# Designing a minibinder for the SOUL heme-binding protein

The target is the SOUL heme-binding protein from Bacillota.

Target sequence: MGKYETPDYEVHLKEKDCEIRRYTDFYVVEYENLDDHDLRSGFGTLFKYISSDNQADQKIPMTVPVIKEETTGTQRMAFVVPKKFRGQIPEPNSPNLKIQKFDEGLFAAIRYTGRTSESKELKMKRRLARWLQVKGYEQQSDFMQAFFSGPFTPPMLKHNEIWVRVSKS

Starting binder sequence: MSEFKKELIKRLKEDPEDGIDYLVKYFLDNDFTEDRVTDFIIDLELELGEDDAFQLAYAIWERWLERLEERKKQ

All structures and binding effects described here are computed predictions, not measurements.

## Round 1: E34Q/D39W/E45F/Y58I

On the binder's third helix, Glu34 grazes target Ser51 and Ser52, Asp39 forms a salt bridge with target Lys48, and Glu45 rests on target Phe43. On its fourth helix, Tyr58 lies against target Pro61 and Met62. With all four swapped, the design is predicted to bind much more weakly. No reliable complex emerges, so the cause is unclear.

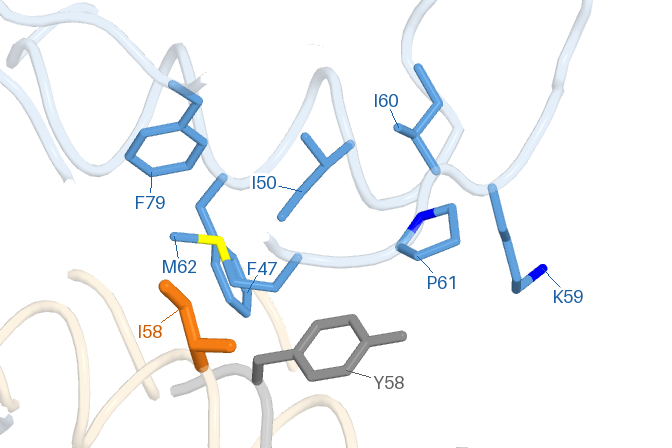
Y58I near target Ile60, Pro61 and Met62, with the old side chain gray, the new one orange and target residues blue. Here and below, any dashes link polar atoms that lie close in one sampled model; the description keeps to bonds found in a majority of the models.

## Round 2: I41Q/E50L

Binder Ile41 leans on target Phe47, and Glu50, in the loop after the third helix, touches target Pro151. Predicted affinity decreases sharply. The binder's placement becomes uncertain; polar glutamine may be a poor partner for the aromatic ring.

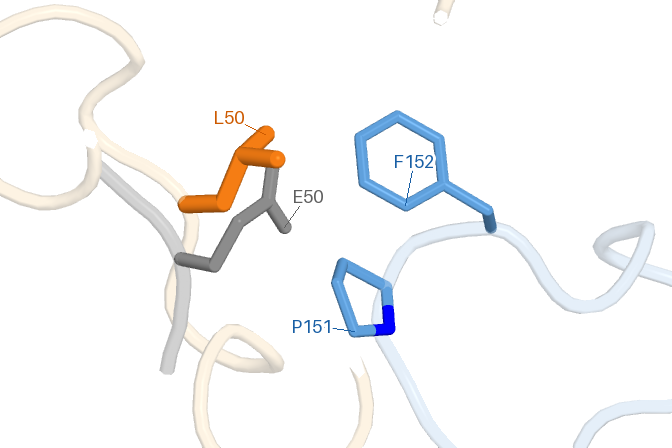
E50L beside target Pro151 and Phe152.

## Round 3: K13H/E34S/L48E/Q55M

Binder Leu48 sits against target Phe152, which Lys13 brushes from the first helix, while Glu34 grazes the two target serines. Binder Gln55 touches target Tyr4, Ser149 and Gly150 and hydrogen-bonds to the Phe148 backbone. This variant is predicted to bind more weakly. Met55 reaches target Met62 but loses the hydrogen bond, and the other new residues make no lasting contact. Replacing the leucine beside Phe152 with a charge is one plausible cost.

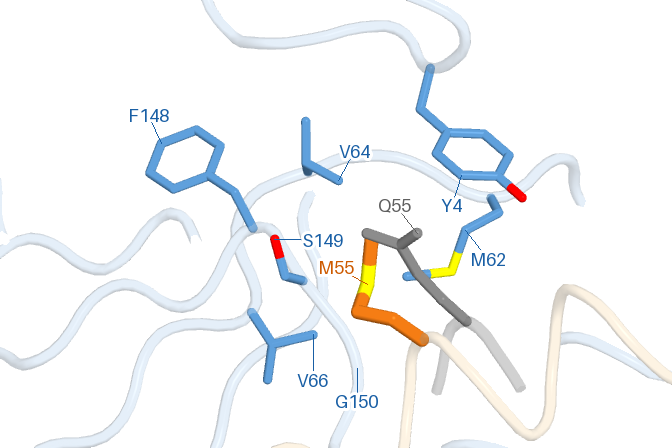
Q55M with target Tyr4, Met62 and Phe148 to Gly150.

## Round 4: A53R/L56M/E62D

On the binder's fourth helix, Ala53 touches target Phe43, Leu56 covers target Pro151 and Phe152, and Glu62 has no regular partner. The swaps bring a large decrease in predicted affinity. There is no dependable structure to inspect, though arginine's charge may be hard to accommodate beside Phe43.

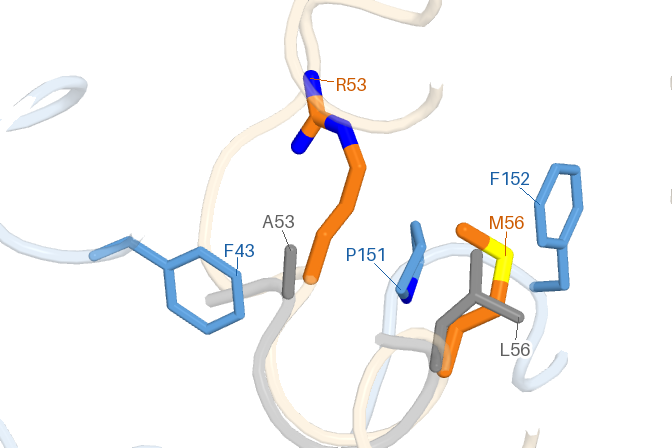
A53R and L56M with target Phe43, Pro151 and Phe152.

## Round 5: E34K/E45H/D52N/Y58K

Binder Glu34, Glu45 and Tyr58 have the partners described in round 1, and loop residue Asp52 touches target Phe147. Predicted affinity increases, making this the best design so far.

Binder Asn52 adds contact with target Val66 and a hydrogen bond to the Phe147 backbone. Unlike aspartate, asparagine has a side chain that can donate such bonds. Binder Lys58 lies along target Phe47, Ile50 and Met62 and bonds to the Ile60 backbone. His45 stays on target Phe43, while Lys34 finds no steady partner. Binder Glu50 and Asp51 gain salt bridges to target Lys158 and Lys68, as Asp39 loses its own. The new backbone bonds may help, but no swap is tested alone.

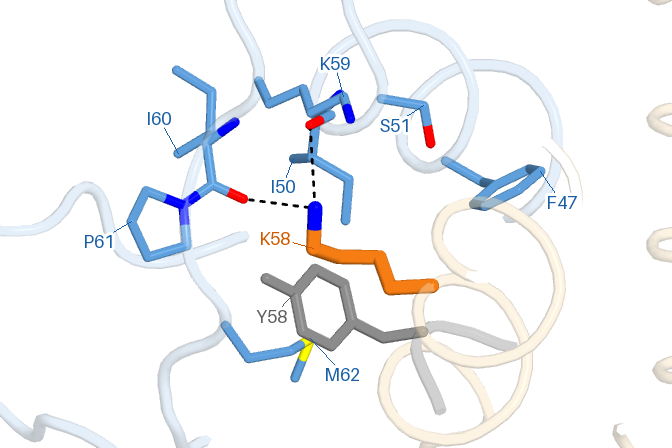
Y58K among target Phe47, Ile50, Ile60 and Met62.

## Round 6: L48M/D51L/N52F/Q55K

Binder Leu48 touches target Phe152, Asp51 pairs with target Lys68, and Asn52 and Gln55 bond to the target backbone at Phe147 and Phe148. The variant is predicted to bind far more weakly than the best design so far. It adopts no trustworthy pose, perhaps because two hydrophobic residues replace the loop's polar anchors.

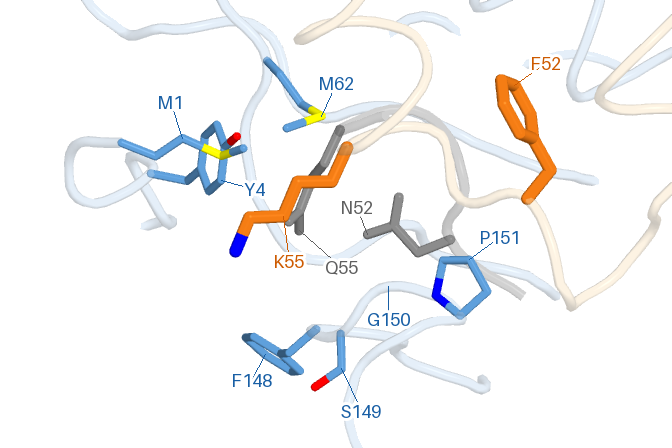
Q55K and N52F near target Tyr4, Met62 and Phe148 to Pro151.

## Round 7: A53M/K58Y

Binder Ala53 touches target Phe43, and Lys58, now reverting to tyrosine, lies along target Phe47, Ile50 and Met62. The pair is predicted to bind more tightly and is carried forward.

Binder Met53 stays on target Phe43, which binder Ile41 now also reaches. Tyr58 spans target Ile50 and Lys59 through Met62, keeping the bond to the Ile60 backbone. Larger nonpolar surfaces probably cover these patches better, although either swap could account for the gain.

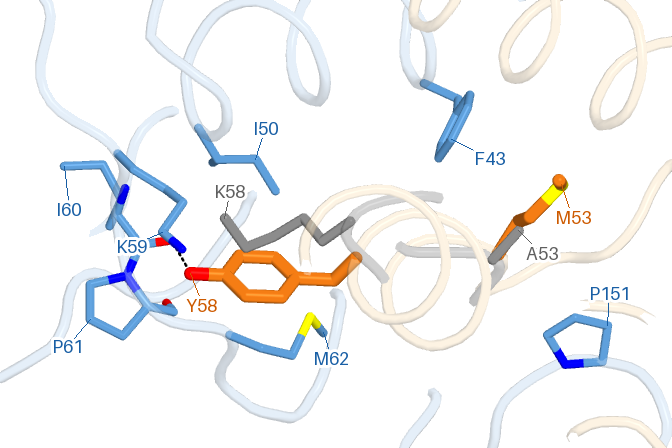
K58Y and A53M with target Phe43, Ile50 and Lys59 to Met62.

## Round 8: K13L/I42S/F54A/E62W

Binder Phe54, on the fourth helix, nestles among target Phe43, Leu46, Phe47, Ile50, Met62, Val66 and Met77. Binder Lys13 touches target Phe152, Ile42 covers target Gly44, and Glu62 pairs with target Lys59. Predicted affinity decreases steeply. The complex cannot be modelled with confidence, but alanine would leave the hydrophobic pocket largely empty.

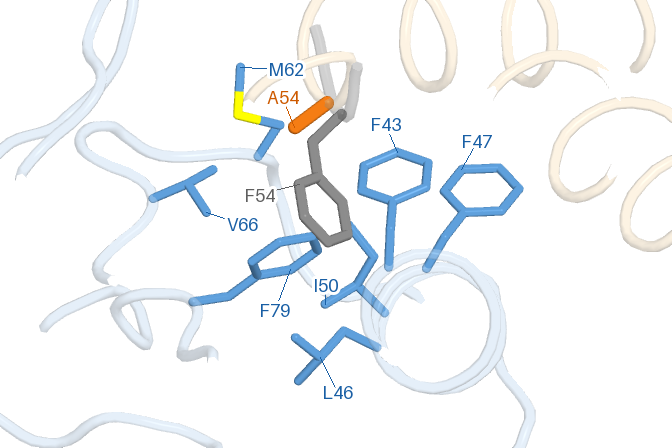
F54A amid target Phe43, Leu46, Phe47, Ile50, Met62 and Val66.

## Round 9: L12E/I42L

From the binder's first helix, Leu12 touches target Phe152, while Ile42 sits over target Gly44. The result is predicted to bind much more weakly. Glu12 still meets Phe152, but binder Lys13 no longer does, and Leu42 only skims target Arg40, Phe43 and Gly44. Both a charge beside the ring and a looser fit over the glycine could contribute.

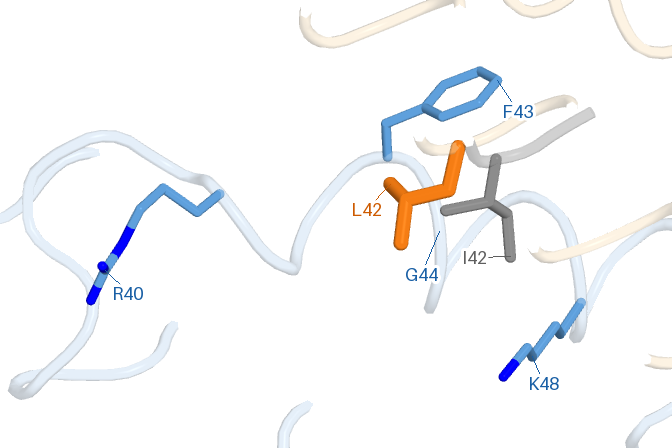
I42L beside target Arg40, Phe43, Gly44 and Lys48.

## Round 10: I41M/Y58E/L65M

Binder Ile41 contacts target Phe43 and Phe47, Tyr58 spreads over the target loop around Ile60, and Leu65 brushes target Lys59. A large decrease in predicted affinity follows. Met41 hardly reaches Phe43, Glu58 keeps only target Met62, and Met65 has no stable contact. Lost packing at several sites is the likely explanation.

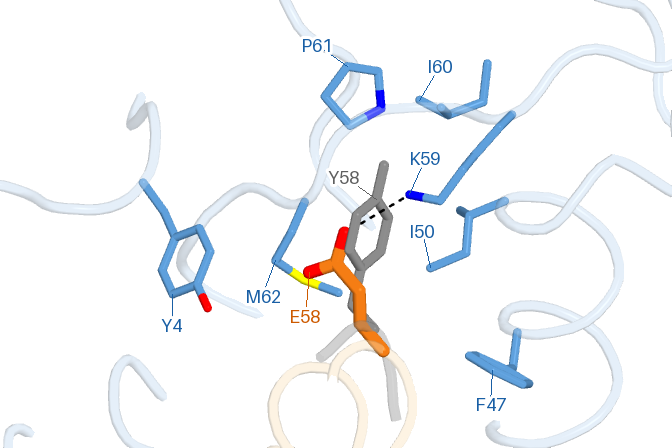
Y58E with target Ile50 and Lys59 to Met62.

## Round 11: H45R/F54I

Binder His45 rests on target Phe43, and Phe54 fills the hydrophobic pocket. With these swaps, the binder is predicted to bind far more weakly. Arg45 retains the Phe43 contact, but Ile54 falls short of target Phe47, Ile50 and Met77. Hydrophobicity alone seems insufficient without the reach of a ring.

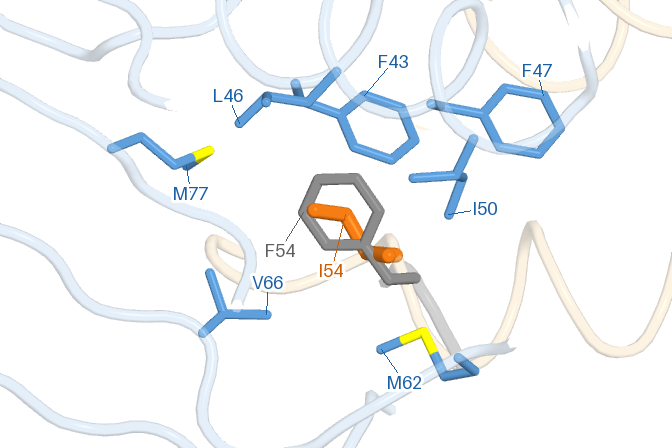
F54I with target Phe43, Phe47, Ile50 and Met77.

## Round 12: F54I/L65E

The same swap of the pocket's phenylalanine now accompanies one at binder Leu65, which brushes target Lys59. Predicted affinity decreases. Glu65 forms a salt bridge with Lys59, but Ile54 misses the same three target residues as before. The repetition points toward an underfilled pocket, though the companion swaps prevent proof.

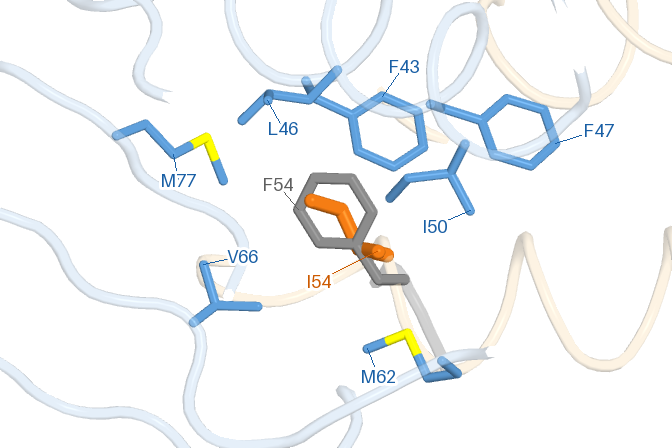
F54I among target Leu46, Phe47, Ile50, Met62, Val66 and Met77.

## Round 13: T38L/E50D/N52D/Q55M

Binder Thr38, on the third helix, touches target Phe47 and Lys48. Glu50 pairs with target Lys158, and Asn52 and Gln55 bond to the target backbone. This combination is predicted to bind much more weakly. Leu38 keeps only Phe47, the shorter Asp50 yields its salt bridge to Asp52, and Met55 reaches target Val64. Both backbone bonds vanish, as does binder Tyr58's, and their combined loss may outweigh the new contacts.

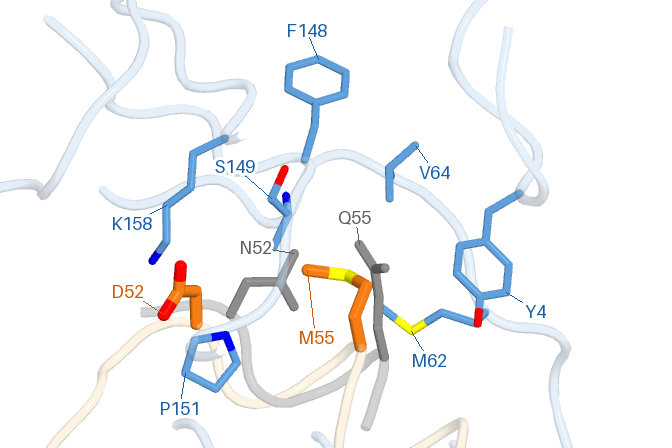
Q55M and N52D near target Tyr4, Val64, Phe148, Ser149 and Lys158.

## Round 14: N52E/F54L/E62P

Binder Asn52 bonds to the target's Phe147 backbone, Phe54 occupies the pocket, and Glu62 pairs with target Lys59. Predicted affinity decreases greatly, and no convincing binding mode remains. Glutamate cannot donate asparagine's hydrogen bond, leucine offers less bulk, and proline tends to break helices, so any of them could be responsible.

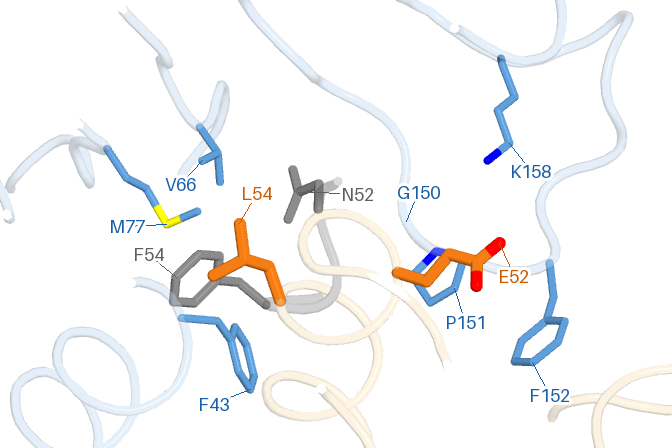
F54L and N52E, superimposed on the earlier design's pose, with target Phe43, Val66, Met77 and Lys158.

## Round 15: T38I/Q55L/W61L

Binder Thr38 touches target Phe47 and Lys48, and Trp61 lies on target Phe47 and Ser51. Binder Gln55 contacts target Tyr4, Met62 and Gly150 while bonding to the Phe148 backbone. The variant is predicted to bind more tightly and becomes the best design so far.

Ile38 stays on Phe47, Leu61 keeps both of tryptophan's partners, and Leu55 fits against target Tyr4, Met62, Val64 and Ser149. Binder Asn52 now bonds to the target's Ser149 backbone, and Lys34 to that of Ser51. The backbone bonds from binder positions 55 and 58 are gone, so neither appears essential. Better nonpolar packing may compensate, though the credit cannot be divided among the swaps.

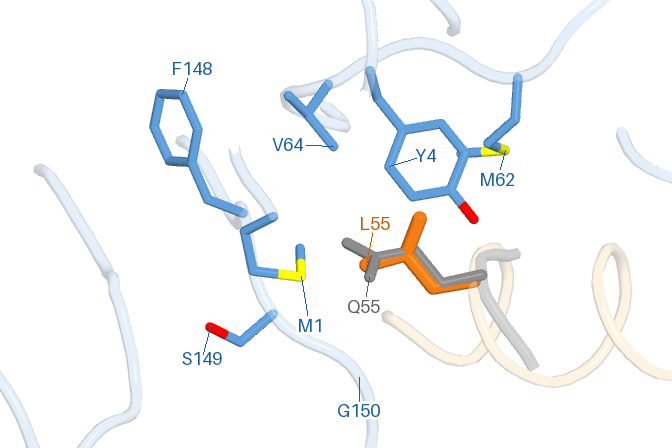
Q55L with target Tyr4, Met62, Val64 and Ser149.

## Round 16: L46F/L65E

Binder Leu46 grazes target Arg40, and Leu65 rests against target Lys59. Predicted affinity is essentially unchanged, and the swaps are not kept. Phe46 remains peripheral, Glu65 again pairs with Lys59, and binder Asn52 loses its bond to target Ser149. A salt bridge at the interface's edge may add little because water competes for both charges.

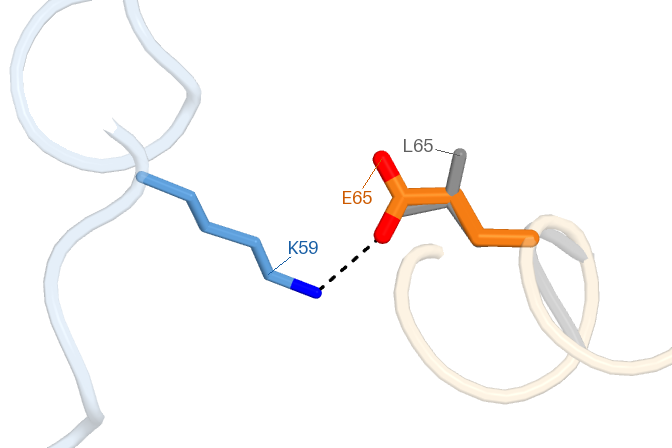
L65E beside target Lys59.

## The resulting design

The overall best design comes from round 15 and carries E34K/T38I/E45H/D52N/A53M/Q55L/W61L, with Tyr58 restored. It is predicted to bind far more tightly than the starting binder, with a confidently modelled interface.

Final sequence: MSEFKKELIKRLKEDPEDGIDYLVKYFLDNDFTKDRVIDFIIDLHLELGEDNMFLLAYAILERWLERLEERKKQ

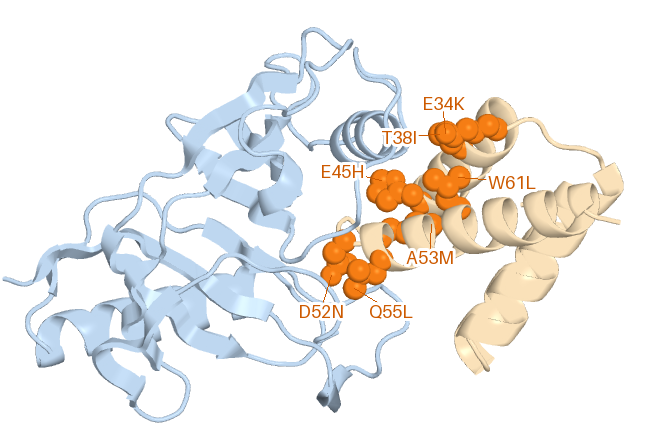
The final complex, with the target pale blue, the binder pale orange and side chains that differ from the start as orange spheres.

## What this target wants from a binder

The predictions favor phenylalanine at binder position 54, in the pocket lined by target Phe43, Leu46, Phe47, Met62, Val66 and Met77. Around it they favor nonpolar binder residues: Ile38, Ile41, Met53, Ala57 and Leu61 against target Phe43 and Phe47, Ile42 over target Gly44, and Leu55 and Tyr58 beside target Met62. Binder Leu12, Leu48 and Leu56 cover a second patch at target Phe152.

In the binder's loop, the predictions favor polar residues: Glu50 and Asp51 pair with target Arg115 and Lys68 in the final model, and Asn52 bonds to the target backbone.

They disfavor smaller side chains at binder position 54, acids at 12, 48 or 58, and hydrophobic replacements in the loop, while an extra salt bridge to target Lys59 shows no clear benefit. Because every round combines swaps, each preference for a single position remains an inference.